How can a binder cover a surface that mixes aromatic rings, clustered acids and exposed backbone? This site on acylphosphatase poses that problem, since each feature offers different chemistry and any polar group buried without a partner carries a cost.

Target sequence: MVCHYLVKGRVQGVGFRWFVHREASAIGLHGWVRNTDDGEVEVVAAGEAEDLAELKEALRKGSRGSRVDAVVEHELVESEGEGLGPFQIEGAW

Starting nanobody: QVQLVETGGGLVQPGGSLRLSCTASGFTVSSYSMNWVRQAPGKGLEWLSLIGERRGKISYADSVKGRFTISRDNAKNTLYLQMNSLQPDDTAVYFCAREFLLNPYDPESEDVHWGQGTQVTVSS

Predicted structure:
Amino acid sequence: MVCHYLVKGRVQGVGFRWFVHREASAIGLHGWVRNTDDGEVEVVAAGEAEDLAELKEALRKGSRGSRVDAVVEHELVESEGEGLGPFQIEGAW
Amino acid sequence: QVQLVETGGGLVQPGGSLRLSCTASGFTVSSYSMNWVRQAPGKGLEWLSLIGERRGKISYADSVKGRFTISRDNAKNTLYLQMNSLQPDDTAVYFCAREFLLNPYDPESEDVHWGQGTQVTVSS
Repeated sequence: MVCHYLVKGRVQGVGFRWFVHREASAIGLHGWVRNTDDGEVEVVAAGEAEDLAELKEALRKGSRGSRVDAVVEHELVESEGEGLGPFQIEGAW
Repeated sequence: QVQLVETGGGLVQPGGSLRLSCTASGFTVSSYSMNWVRQAPGKGLEWLSLIGERRGKISYADSVKGRFTISRDNAKNTLYLQMNSLQPDDTAVYFCAREFLLNPYDPESEDVHWGQGTQVTVSS
């Protein structure tokens, strides 16, 4: 299962991408996180549904110092998860 | 203080097996996502396997799936990689890593730690 998340709020410059990397790695998910030009954080994650649900709850909670206003979730087609490695922090997408 | 020491490498014939060990100090292996990576001569880093912190979820790179098995012994604070059906292309220095990032230049990446590596040579 592969999901795309767009995290809205005060989520850049507050250690949010590292927070996401640590949560996703602890769960054992593949994928990546990046900052967008719009001041948001974008996440793509691949794993089992229960693991992705755990990641989504972590995204809603956010890092210390962040304020998460919304987490927009979309399921992607399975082929978009092919070639995703262990969870990384990426540059602009 | 955080230290990872890989052992168990050596010379093996094609089709052979080795078990690598990674002994940690300064932290508990079960408290972090732990990874095996390798670097073949003249090549970049290749991620091989991870074992996650929370539920012990395990994943493998396609190149080693079915041949390699990651495990850990929390009482010994040690991570293992059992490698079977070894081929010449598996020749590399093997590293264990806490929190794996391919690009260490990321300014938010502070906690990536590696061992010194152990050489595995598969040669007939």

All structures and binding outcomes here are predictions, with no experimental measurements behind them. Numbering runs sequentially along each chain and follows no antibody scheme. Every change is made in the binder and compared with the reference, the best design so far.

## Variant 1: G52Y

Q: The G52Y variant and the reference bind about equally. True or false?

A: False; it is predicted to bind worse. In the CDR2 loop, Gly52 only grazes target Ser25, Ala26 and Gly28. Tyrosine yields no reliable binding pose, perhaps because its ring lacks room. Glycine stays.

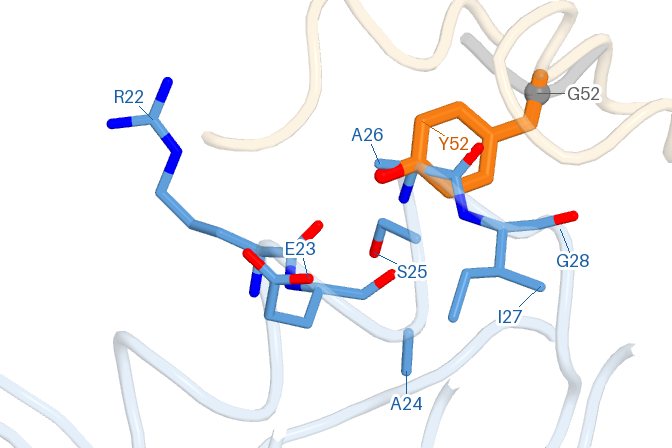
G52Y laid onto the reference pose beside target Arg22 to Gly28, with the old residue gray, the new orange and the target blue. These views use one predicted model apiece and draw its polar contacts as dashes; some don't hold up in repeat predictions, and the text doesn't count them.

## Variant 2: K57V

Q: Is K57V a better binder than the reference?

A: No, it is predicted to be poorer. Lys57 in CDR2 forms salt bridges with target Glu48 and Asp51. The variant cannot be placed confidently, plausibly because valine has neither the charge nor the reach. Lysine stays.

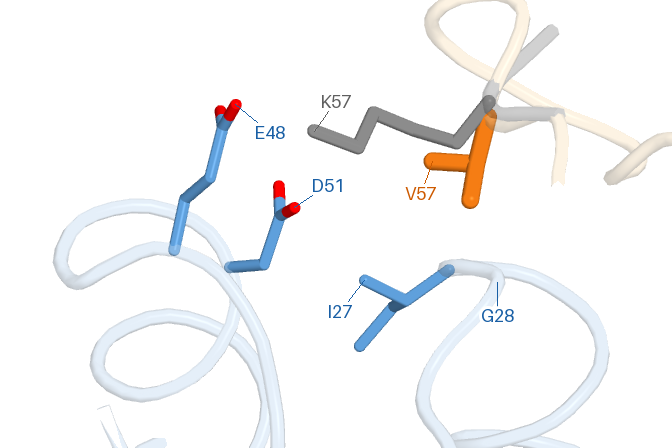
K57V laid onto the reference pose, with target Glu48 and Asp51.

## Variant 3: E53A

Q: What does E53A do to affinity?

A: It raises predicted affinity and gives the new reference. Both residues pack against target Ala26 and bond to it backbone to backbone, so the contacts leave this CDR2 gain unexplained.

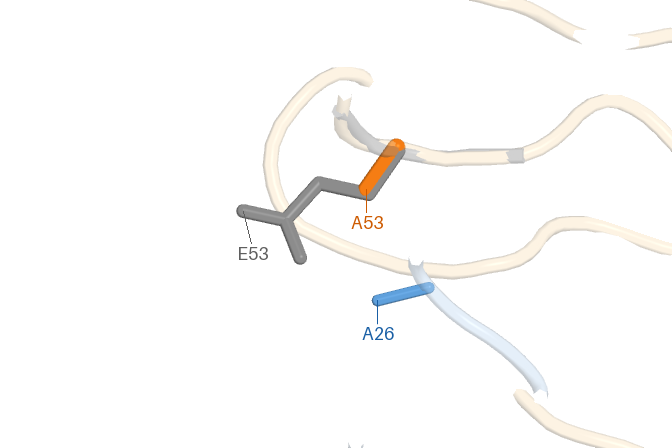
E53A beside target Ala26.

## Variant 4: S109G

Q: S109G binds about as well as the reference. True or false?

A: True, as computed. Ser109 in CDR3 rests on target Trp18, which glycine hardly reaches, and binder Asp111 loses its salt bridge to target Arg22. Neither contact appears decisive here. Serine stays.

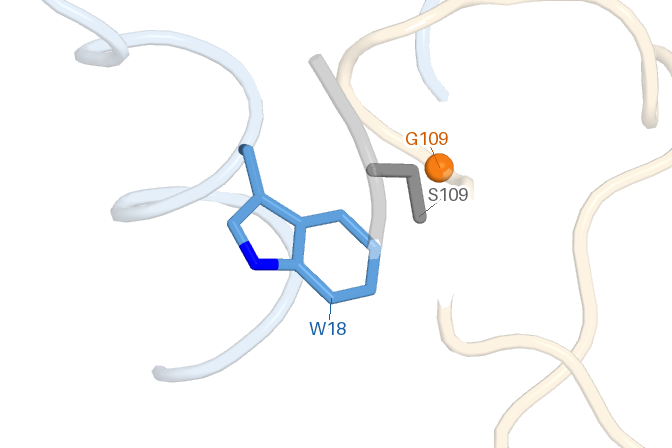
S109G beside target Trp18.

## Variant 5: S109F

Q: Does S109F make a better binder?

A: No, the predictions put it on par with the reference. Phenylalanine packs against target Trp18 as serine does, with no evident benefit from the larger surface. The reference stands.

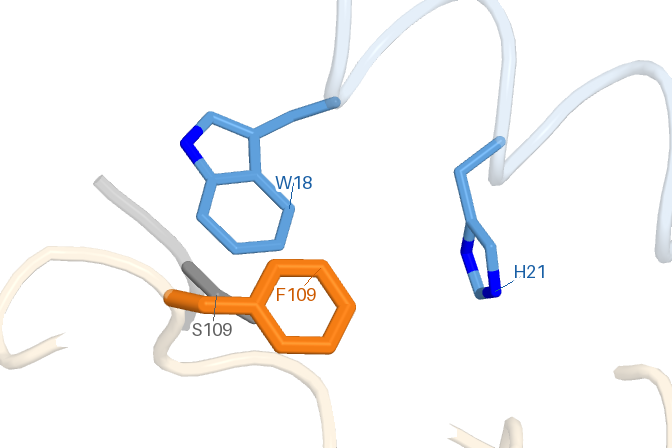
S109F with target Trp18 and His21.

## Variant 6: D106Y

Q: How does D106Y affect affinity?

A: It raises predicted affinity and is carried forward. In the reference, Asp106 in CDR3 merely brushes target Trp18. Tyrosine lies against target Arg17, Trp18 and Ile89 and hydrogen-bonds to the Trp18 backbone. Its broad ring probably covers these side chains better than a small carboxylate can.

Elsewhere, binder Tyr32 and Tyr105 gain packing on target Arg22 and Ala92, respectively, and binder Asn103 bonds to the target's Gly91 backbone.

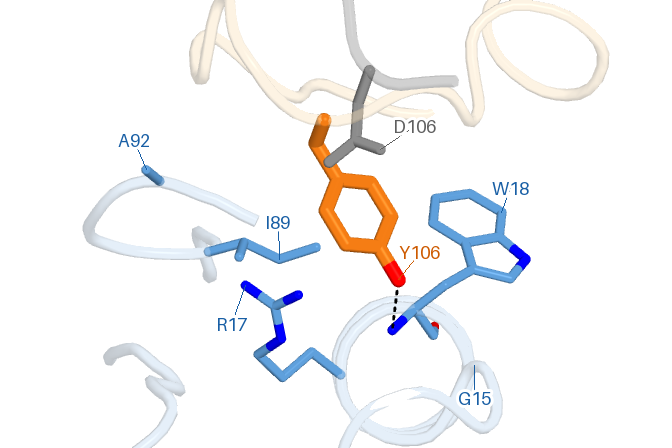
D106Y with target Arg17, Trp18 and Ile89.

## Variant 7: D111I

Q: D111I leaves binding about the same. True or false?

A: False; predicted binding is far worse. Either CDR3 residue packs against target Trp18. Binder Leu102 gains packing on target Gln88, but binder Asn103 loses its bond to the target's Ile89 backbone, suggesting that the loop shifts. Aspartate stays.

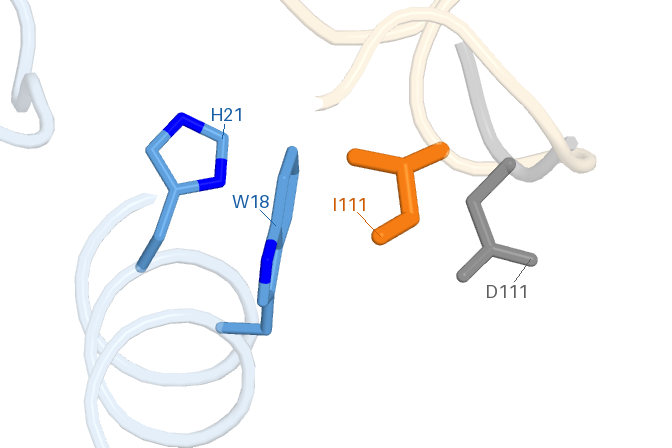
D111I with target Trp18 and His21.

## Variant 8: N103Y

Q: Is N103Y an improvement on the reference?

A: No, it is modelled as a poorer binder. Asn103 in CDR3 hydrogen-bonds to the backbone of target Ile89 and Gly91, whereas tyrosine finds no lasting contact. The short amide seems matched to this stretch of backbone, and it is kept.

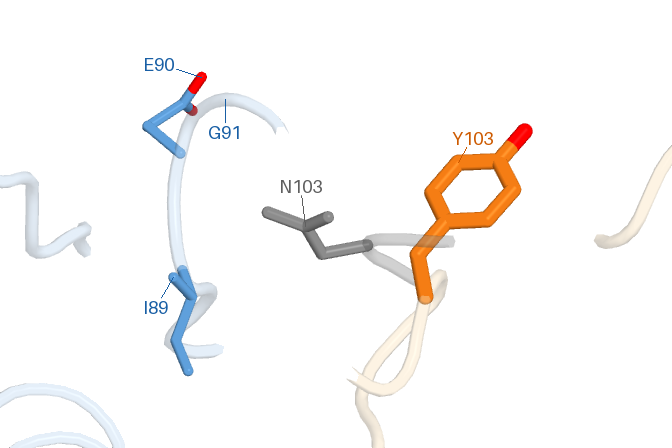
N103Y with target Ile89, Glu90 and Gly91.

## Variant 9: L101P

Q: What happens to affinity with L101P?

A: Predicted affinity falls sharply. Leu101 in CDR3 nestles among target Trp18, His21, Gln88 and Ile89, while the variant has no dependable pose. Proline probably both removes that packing and distorts the loop's backbone. Leucine stays.

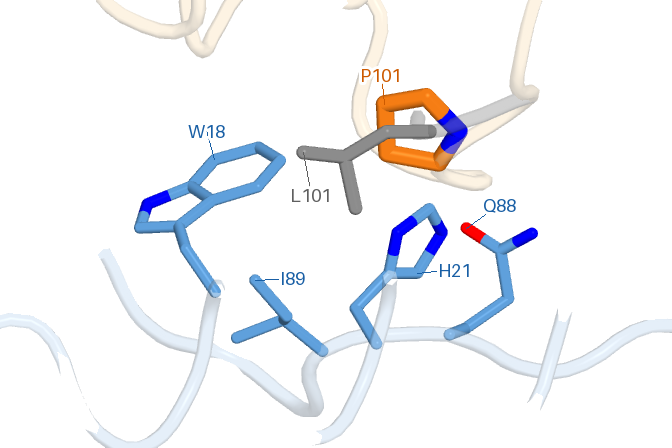
L101P with target Trp18, His21, Gln88 and Ile89.

## Variant 10: Y105D

Q: Y105D and the reference bind about equally. True or false?

A: True, by prediction. Tyrosine and aspartate both lean on target Ala92, so this CDR3 position seems not to need a ring. The reference keeps tyrosine.

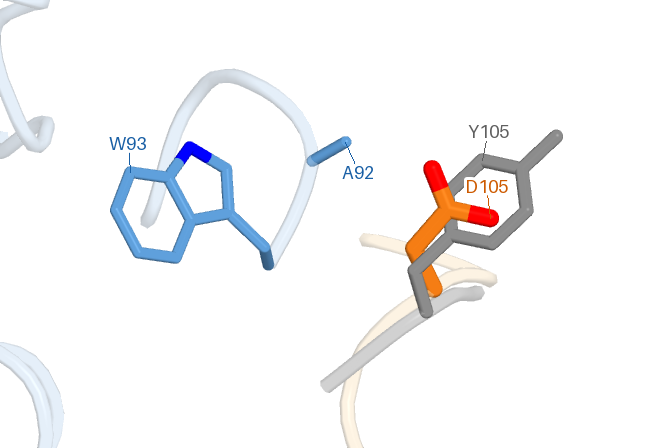
Y105D with target Ala92 and Trp93.

## Variant 11: Y106N

Q: Does Y106N bind better than the reference?

A: No, it is expected to be far poorer. Asparagine still packs against target Trp18 but gives up the bond to its backbone and the packing on target Arg17 and Ile89. Binder Asn103 loses its bonds to the target backbone, and binder Ser59 its packing on target His30, although binder Leu102 gains packing on target Gln88. Tyrosine, which may brace CDR3 as well as cover the surface, stays.

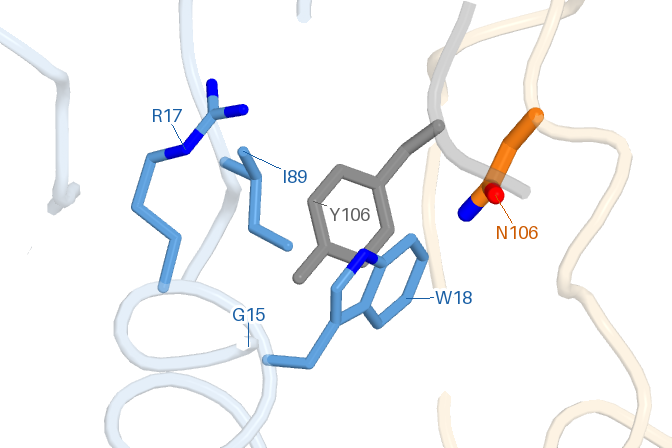
Y106N with target Arg17, Trp18 and Ile89.

## Variant 12: D111Y

Q: What does D111Y do to affinity?

A: It reduces predicted affinity. Packing on target Trp18 persists, but binder Asn103 loses its bonds to target Ile89 and Gly91, and binder Tyr105 leaves target Ala92. As with isoleucine, a larger, less polar residue may unsettle the loop. Aspartate stays.

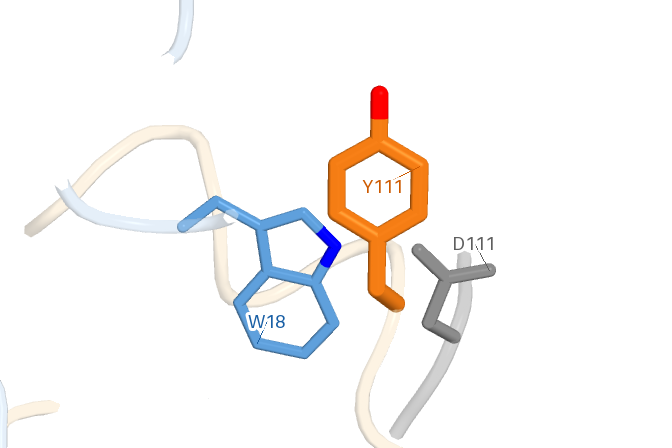
D111Y beside target Trp18.

## Variant 13: G52S

Q: G52S binds about as well as the reference. True or false?

A: False; it is predicted to bind better and becomes the reference. Glycine only skims target Ser25 and Ala26, while serine hydrogen-bonds to the target's Ile27 backbone. A small hydroxyl apparently fits where tyrosine does not.

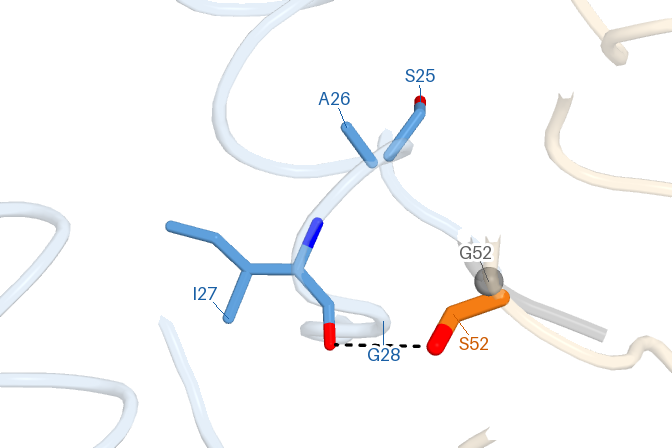
G52S beside target Ser25 to Gly28.

## Variant 14: A53E

Q: Is the A53E variant a better binder?

A: No, it is computed to be on par, so alanine stays. Glutamate keeps the contacts with target Ala26 and adds a salt bridge to target Arg22, while binder Leu101 gains packing on target Gln88. Alanine's earlier advantage may therefore depend on the surrounding sequence, which now includes Ser52 and Tyr106.

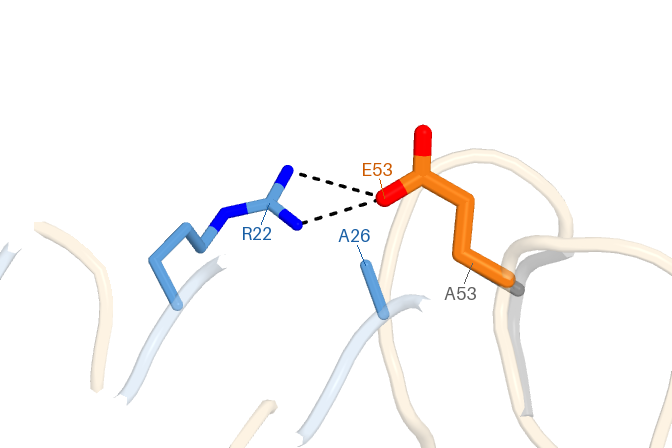
A53E with target Arg22 and Ala26.

## Variant 15: S52K

Q: How does S52K affect affinity?

A: It greatly reduces predicted affinity. The hydroxyl that bonds to target Ile27 is gone, and no convincing pose emerges. Like tyrosine, lysine is probably too large to sit so near the target backbone. Serine stays.

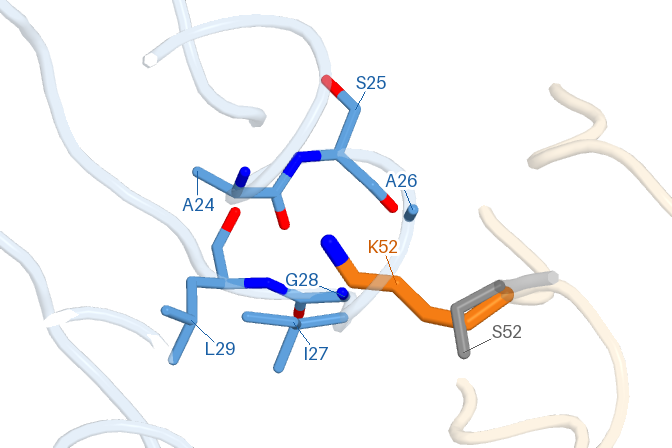
S52K laid onto the reference pose beside target Ala24 to Leu29.

## Variant 16: S59Q

Q: S59Q leaves binding about the same. True or false?

A: False; modelled binding is worse. Like Ser59 in CDR2, glutamine packs against and hydrogen-bonds to target His30, and it adds a bond to the target's Gly28 backbone. Binder Leu101 trades packing on target His21 for Gln88, and binder Ser52 loses its bond to target Ile27. The longer side chain may gain its bond at a neighbour's expense. Serine stays.

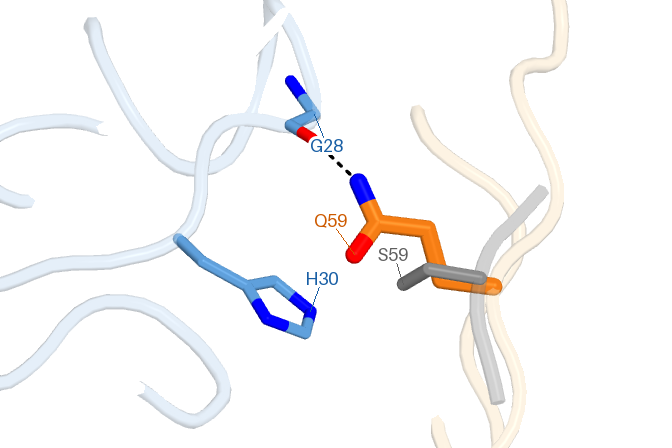
S59Q with target Gly28 and His30.

## What the target wants

The best design is G52S+E53A+D106Y. It is predicted to bind far better than the start, with moderate confidence in the modelled interface.

Final sequence: QVQLVETGGGLVQPGGSLRLSCTASGFTVSSYSMNWVRQAPGKGLEWLSLISARRGKISYADSVKGRFTISRDNAKNTLYLQMNSLQPDDTAVYFCAREFLLNPYYPESEDVHWGQGTQVTVSS

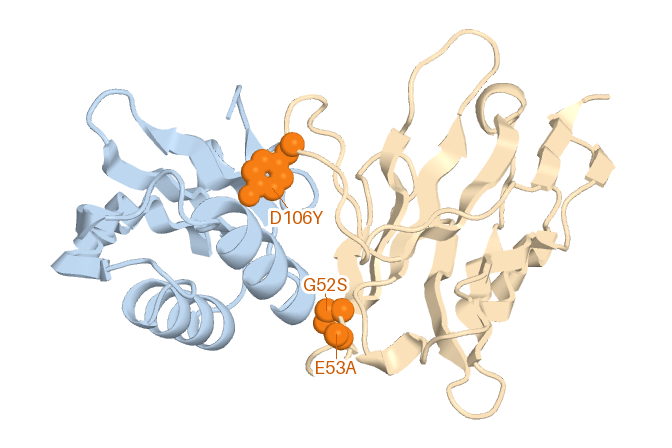
The final complex, with the target pale blue, the binder pale orange and side chains that differ from the start as orange spheres.

In the binder's CDR3, the predictions favor hydrophobic leucine at 101 against target Trp18, His21 and Ile89, a short amide at 103 for the target backbone, and tyrosine at 106 across target Arg17 and Ile89. Aspartate is preferred at 111, although its salt bridge to target Arg22 comes and goes between models. Positions 105 and 109 tolerate the changes tried.

In CDR2, they favor small hydrogen-bonding side chains at 52 and 59 and positive charge at 57, facing target Glu48 and Asp51. Binder Arg54 and Arg55 also pair with the acidic patch, though no variant tests them. Alanine suffices at 53, where the backbone supplies the hydrogen bond.

The predictions disfavor bulk at binder position 52, valine at 57, proline at 101, a small amide at 106, and larger residues at 59, 103 or 111 that cost existing bonds to the target's backbone.